# Mutating a nanobody against transcription factor TFB

The starting design is a nanobody (VHH) that sits across a loop and neighbouring helices of transcription initiation factor TFB from Natrinema. All structures and changes in binding described here are computed predictions, not measurements.

Target sequence, possibly a single domain: MNVELELPAQPIAATDRILRLATELEVPDHVRRRALELAQRACERGLTIGCRPSGVAAGCLYLAAQRVGLCLSQQRIADIASTSPNTLRSRRDELLEIDT

Starting design: QVQLQESGGGLVQAGGSLRLSCAASAALFSSANMGWYRQAPGKERAAAAAARRNGGTGAADSVKGRFTISRDNAKNTVYLQMNSLKPEDTAVYYCAAILFNGRVTYYWGQGTQVTVSS

Here is the predicted structure of the unmutated complex.
């Protein structure tokens, strides 16, 4: 049983923010896809409820980029996302437990 | 030792309302994001609403607009106001405290039954 996972264009609130960030930061497609997977997984675990979508998106993109050695500035991501580096780091730390 | 205690569950007719309460120990409440999860018969436990330590609140899409979470820091208590209840909302509702300390740790209450009759 082989099911191809397609990330939809999407019910989770962070999706459009991740897509915008990925475009502006010109990240590779697999980084964008991984960031969307992290957001979906966090949403399924109830970890994004009560978070602003911009902070979730910033944390997801930063962690996905970090895992493949893409060195992006926390401040730059936060500025583009209209959030803060502190918020980005908080979401990143929460995501670490679900990033397998 | 009981660190979270739910109350307010019961039987209610469809279209009705209930308000759930969860009292937490001061130490846990001050450190945790608080949430409500529910488990319907034969289903996995799923998040319904959360009130984060920093003041952010929200509800899952399935109950958005009907359920509202609030957090009273002076009483170390979170509330879940459930309006426009439907039979599919029938579940055991669990209060949760969620800590991030290098790992995600969930503390669970004992649960309170909510039954919505047609």
């Amino acid at each position: 049983m082989n099911v191809e996972l397609e990330l939809p264009a999407q019910p989770i609130a962070a999706t459009d923010r991740i897509l915008r960030l990925a475009t502006e930061l010109e990240v590779p497609d697999h980084v964008r896809r991984r960031a969307l997977e992290l957001a979906q997984r966090a949403c399924e675990r109830g970890l994004t409820i009560g978070c602003r979508p911009s902070g979730v998106a910033a944390g997801c993109l930063y962690l996905a980029a970090q895992r493949v050695g893409l060195c992006l500035s926390q401040q730059r991501i936060a500025d583009i996302a209209s959030t803060s580096p502190n918020t980005l780091r908080s979401r990143r730390d929460e995501l670490l437990e679900i990033d397998t | 030792q009981v660190q979270l205690q739910e109350s307010g569950g019961g039987l209610v007719q469809a279209g009705g309302s209930l308000r759930l309460s969860c009292a937490a120990s001061a130490a846990l409440f001050s450190s945790a994001n608080m949430g409500w999860y529910r488990q319907a018969p034969g289903k996995e436990r799923a998040a319904a609403a959360a009130a984060r330590r920093n003041g952010g609140t929200g509800a899952a899409d399935s109950v958005k607009g009907r359920f509202t979470i609030s957090r009273d820091n002076a009483k170390n208590t979170v509330y879940l106001q459930m309006n426009s209840l439907k039979p599919e909302d029938t579940a055991v509702y669990y209060c949760a405290a969620i800590l991030f300390n290098g790992r995600v740790t969930y503390y669970w209450g004992q649960g309170t039954q909510v039954t919505v009759s047609s």

Residues are numbered sequentially along each chain, not by an antibody scheme. In the binder's CDR2, A50 rests against target I49. Binder R52 lies along target G50 and C51, hydrogen-bonds to the backbone of L47 and forms a salt bridge with E94, close to the positive R91. In CDR3, F100 contacts target L47 and E94, while V104 contacts target L47 and E97. Binder Y106 and framework Y37 both hydrogen-bond to the backbone of target R45.

## 1. F100R and Y106K

What happens when two aromatic residues in the binder's CDR3 become positively charged?

Prediction: The variant is a poorer predicted binder. F100 lay against target L47 and E94, and Y106 bonded to the R45 backbone, but their replacements cannot be placed reliably. Lost aromatic packing or repulsion from R45 could be responsible.

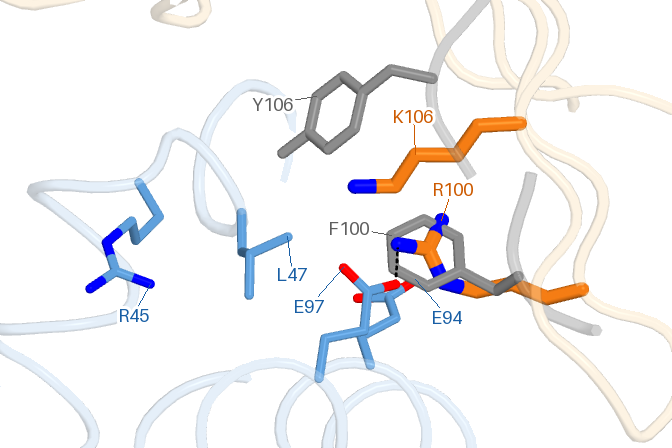
F100R and Y106K near target R45, L47, E94 and E97, with old side chains gray, new ones orange and target residues blue. Throughout, dashed lines are the polar contacts of just the one model drawn; the text counts only contacts that most of the models share.

## 2. R52F

How does phenylalanine compare with arginine at this CDR2 position?

Prediction: R52F is predicted to impair binding severely, and no dependable binding arrangement emerges. Phenylalanine can supply neither the hydrogen bond to target L47 nor the salt bridge to E94, which probably outweighs any relief from removing a like charge near R91.

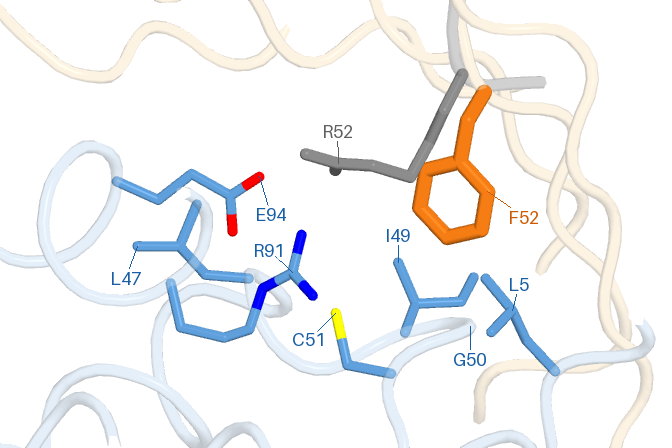
R52F beside target L47, G50, C51, R91 and E94.

## 3. G58S and F100W

What follows from a serine in CDR2 and a larger ring in CDR3?

Prediction: This is a much poorer predicted binder, with an uncertain position on the target. G58 only grazed target I49 and G50, while F100 sat against L47 and E94. Both mutations add bulk, so crowding at either site is plausible.

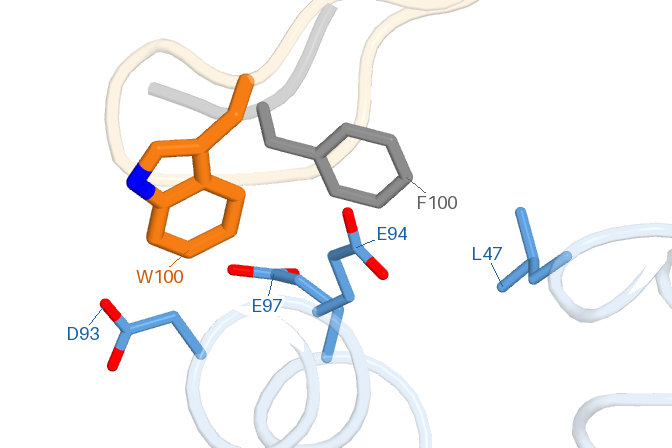
F100W laid onto the earlier design's pose, near target L47, D93, E94 and E97.

## 4. R52Y

What does an aromatic ring with a hydroxyl do at binder position 52?

Prediction: Tyrosine is predicted to impair binding greatly, and its contacts cannot be assigned with confidence. It can donate a hydrogen bond, but has neither arginine's charge for target E94 nor its flexibility, which may be needed to reach the L47 backbone.

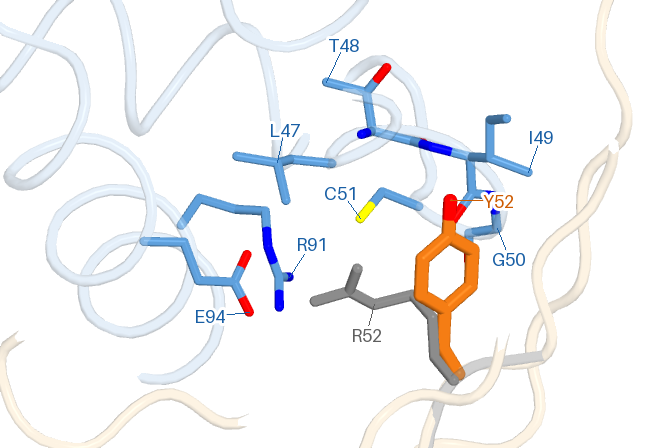
R52Y superimposed on the earlier design's pose, with target L47 to C51, R91 and E94.

## 5. T57F and F100L

What if CDR2 gains a phenylalanine while CDR3 trades one for leucine?

Prediction: The pair makes a poorer predicted binder. T57 had brushed target G50 and F100 had covered L47 and E94, but the new interface is unresolved. Leucine may cover that patch less well, or F57 may be too bulky.

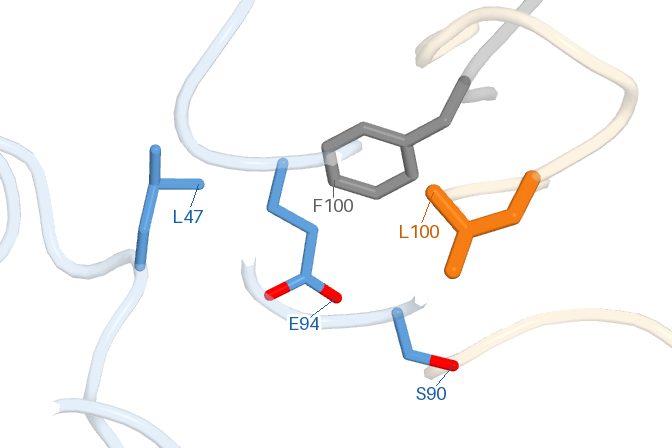
F100L with target L47, S90 and E94.

## 6. N101G

What is the effect of removing this CDR3 side chain?

Prediction: N101G is predicted to improve binding. Asparagine had no lasting contact with the target, whereas the glycine backbone hydrogen-bonds to target E97. Glycine allows backbone angles that other residues disfavor, which may let the loop turn toward the glutamate. This variant becomes the best design so far.

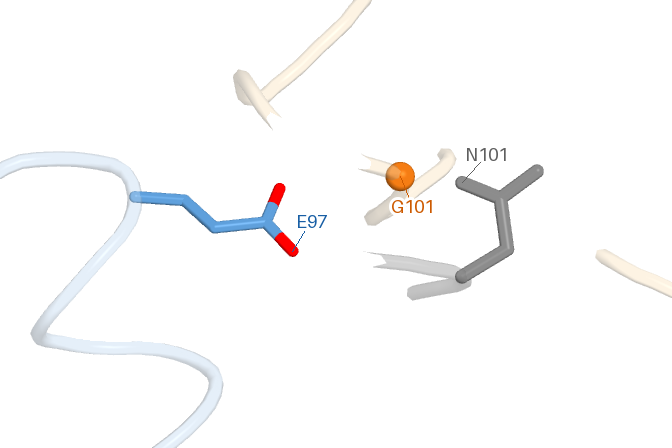
N101G next to target E97.

## 7. V104L

With G101 in place, how does a longer hydrophobic side chain fare at CDR3 position 104?

Prediction: The variant is a better predicted binder. In the best design so far, V104 hydrogen-bonds through its backbone to target E97. Leucine keeps that bond and also reaches target L47, so added nonpolar contact is the likely benefit. V104L is carried forward.

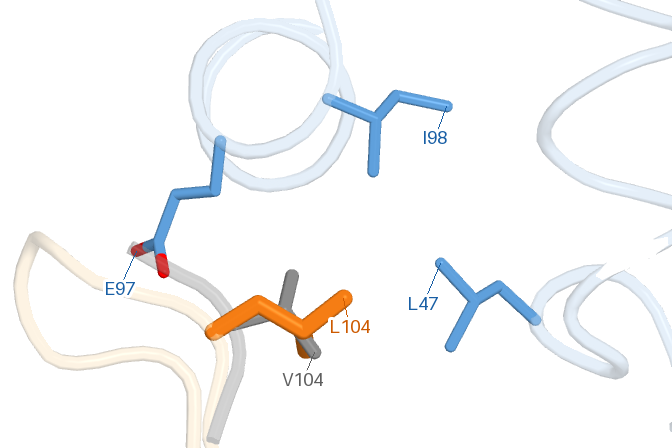
V104L among target L47, E97 and I98.

## 8. A50L

What does leucine do in place of this CDR2 alanine?

Prediction: A50L is predicted to impair binding sharply. Both residues contact target I49, but the surroundings shift. Binder R52 loses its packing against target G50 and C51, and binder I98 loses contact with target L47. In exchange, R52 bonds to the target's I49 backbone and L104 leans on target E97. The extra bulk seems to push the interface into a less favorable fit.

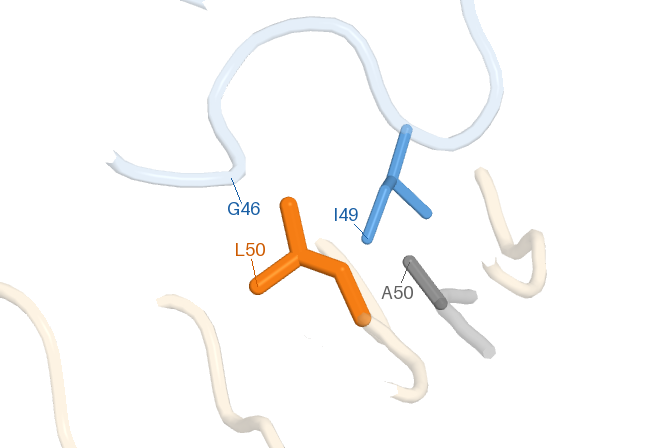
A50L beside target G46 and I49.

## 9. F100I and R103Q

How does CDR3 respond to losing both a ring and a positive charge?

Prediction: The result is a far poorer predicted binder that cannot be positioned reliably. F100 had spanned target L47, E94 and E97, and the R103 backbone had bonded to E97. Branched isoleucine may fit worse than a flat ring, and glutamine may reduce attraction to this acidic patch.

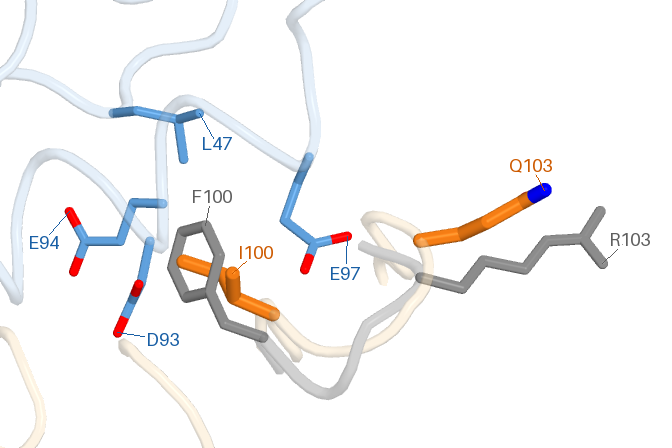
F100I and R103Q near target L47, D93, E94 and E97.

## 10. A59W and L104R

What comes of placing tryptophan in CDR2 and arginine in CDR3?

Prediction: Together they are predicted to impair binding heavily, leaving the new contacts uncertain. A59 only skimmed target I49, while L104 met L47 and bonded to E97. Tryptophan may lack room, or arginine's charge may suit nonpolar L47 badly.

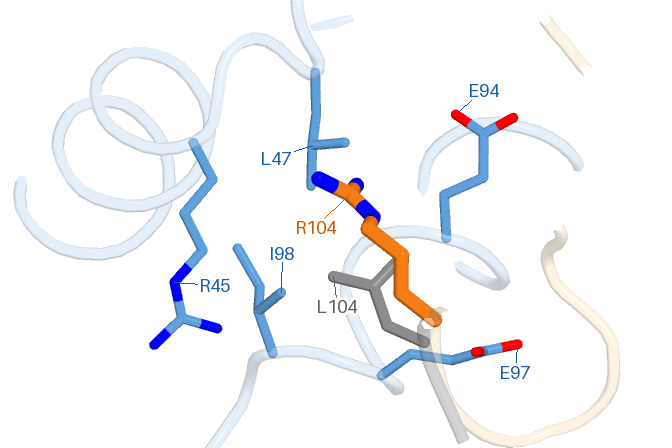
L104R laid onto the earlier design's pose, with target R45, L47, E94, E97 and I98.

## 11. G58L

What happens when this CDR2 glycine gains a hydrophobic side chain?

Prediction: G58L gives a much poorer predicted binder with no well-defined placement. Glycine lay just within reach of target I49 and G50. The position may need glycine's small size or flexibility, a reading consistent with the variant containing G58S.

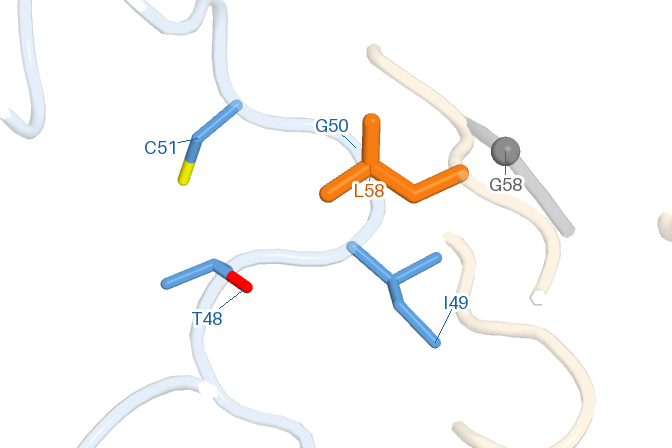
G58L superimposed on the earlier design's pose, beside target T48, I49, G50 and C51.

## 12. S31R and Y106F

What if CDR1 gains an arginine while a CDR3 tyrosine loses its hydroxyl?

Prediction: The pair is predicted to improve binding. Position 31 has no persistent target contact before or after. F106 gives up tyrosine's hydrogen bond to the target's R45 backbone and only brushes R45 and L47, while binder I98 loses contact with target L47. These contacts do not explain the gain, and neither mutation can be credited alone. Both join G101 and L104 in the best design so far.

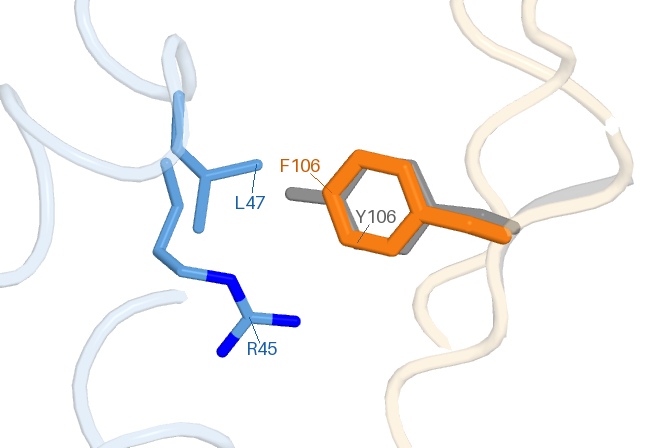
Y106F next to target R45 and L47.

## 13. R103T

How does a short, neutral residue compare with arginine here in CDR3?

Prediction: Predicted binding is essentially unchanged. In the best design so far, R103 makes only glancing contact with target E97, while T103 forms a backbone hydrogen bond to it. That bond may offset the lost charge, or the side chain may matter little. R103 is retained.

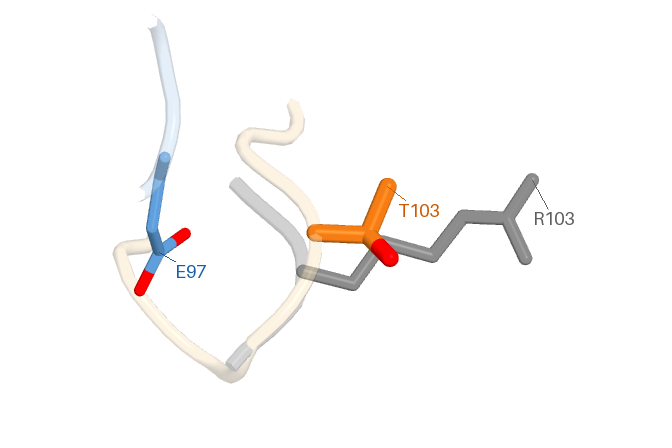
R103T beside target E97.

## 14. N33Y and R52Q

What results from tyrosine in CDR1 combined with glutamine in CDR2?

Prediction: This variant is a far poorer predicted binder, and its interface is unresolved. N33 had lightly touched target E94, the salt-bridge partner of R52. Glutamine can hydrogen-bond but is shorter than arginine and neutral. Its inability to replace R52 would fit the earlier variants, although Y33 may contribute.

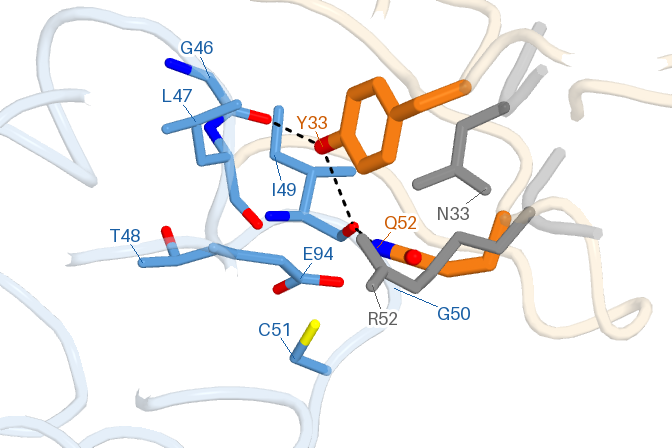
R52Q and N33Y with target G46 to C51 and E94.

## 15. G102Y

What does an aromatic side chain do at this CDR3 glycine?

Prediction: G102Y is predicted to impair binding. The glycine backbone hydrogen-bonds to target E97, whereas tyrosine holds no consistent contact with the target. The side chain probably disfavors the loop shape that presents the backbone to E97.

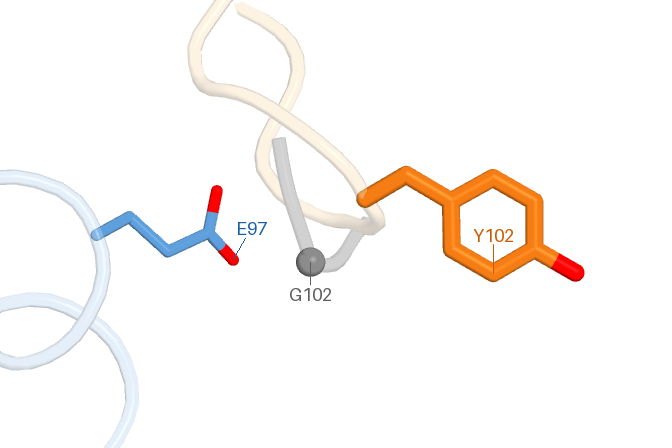
G102Y near target E97.

## 16. A59I and F106W

How do larger hydrophobic residues fare at these CDR2 and CDR3 positions?

Prediction: They make a much poorer predicted binder, without a trustworthy placement. A59 had grazed target I49, and F106 had grazed R45 and L47. Light contact need not mean spare room. Both variants that enlarge A59 do badly, but each carries a second mutation that could be the cause.

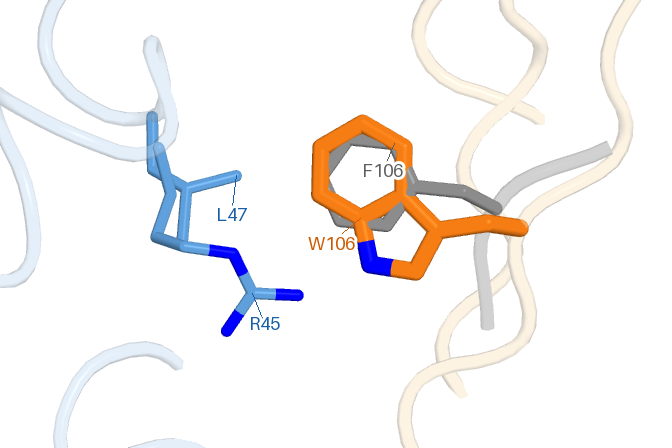
F106W laid onto the earlier design's pose, beside target R45 and L47.

## 17. G101S

What is the effect of a small polar side chain at CDR3 position 101?

Prediction: Serine is predicted to impair binding greatly. The backbone hydrogen bond to target E97 disappears, and S101 finds no stable contact. Binder L104 regains contact with target L47, which had lapsed in the best design so far, but this does not compensate. Glycine outperforms both serine and asparagine here, suggesting that the loop needs its backbone freedom.

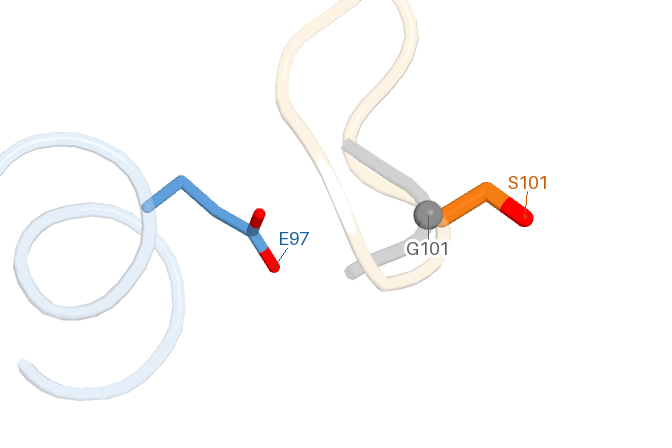
G101S next to target E97.

## 18. R52Y and G102H

What happens with tyrosine in CDR2 and histidine in CDR3?

Prediction: The combination is a far poorer predicted binder whose contacts cannot be established. It replaces the arginine that engaged target L47, G50, C51 and E94, and a glycine that bonded to E97. R52Y was already damaging alone, and the G102Y result suggests that histidine could add to the cost.

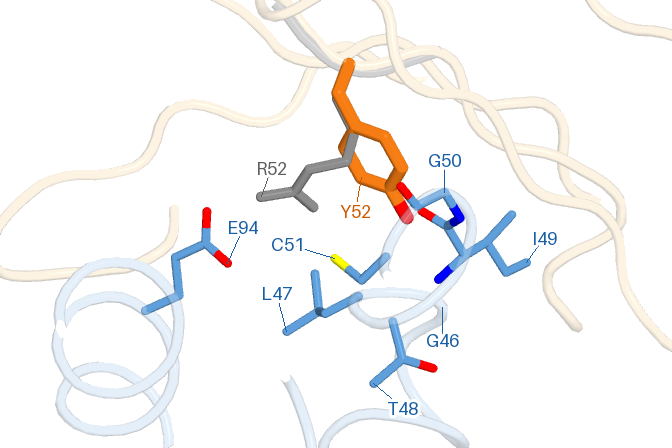
R52Y superimposed on the earlier design's pose, with target G46 to C51 and E94.

## The resulting design

The best design overall is variant 12, carrying S31R, N101G, V104L and Y106F. It is a much better predicted binder than the starting design, though confidence in its modelled interface is only moderate.

Final sequence: QVQLQESGGGLVQAGGSLRLSCAASAALFSRANMGWYRQAPGKERAAAAAARRNGGTGAADSVKGRFTISRDNAKNTVYLQMNSLKPEDTAVYYCAAILFGGRLTFYWGQGTQVTVSS

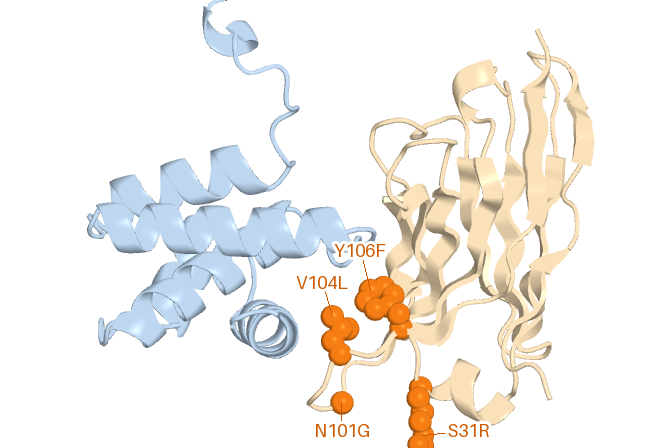
The whole final complex, with the target pale blue, the binder pale orange and side chains that differ from the start as orange spheres.

## What this target wants from a binder

The predictions favor arginine at binder position 52, where one long, charged side chain can follow the target loop at G50 and C51, bond to the L47 backbone and pair with E94. Nearby they favor small residues: alanine at 50, against target I49, and glycine at 58. Framework Y37 keeps its hydrogen bond to the target's R45 backbone, though no variant tests its importance.

In CDR3, the predictions favor glycines at 101 and 102, whose backbones join that of L104 in bonding to target E97. Leucine is preferred to valine at 104, although its contact with target L47 does not persist in the final design. Phenylalanine at 100 covers target L47, E94 and E97 and appears worth keeping, with the caveat that every replacement comes with another mutation. Position 103 accepts arginine or threonine, and R31 and F106 are supported only as a pair.

The changes to avoid, on these predictions, are aromatic or neutral replacements for R52, extra bulk where CDR2 meets target I49 and G50, and side chains on the CDR3 glycines that face target E97.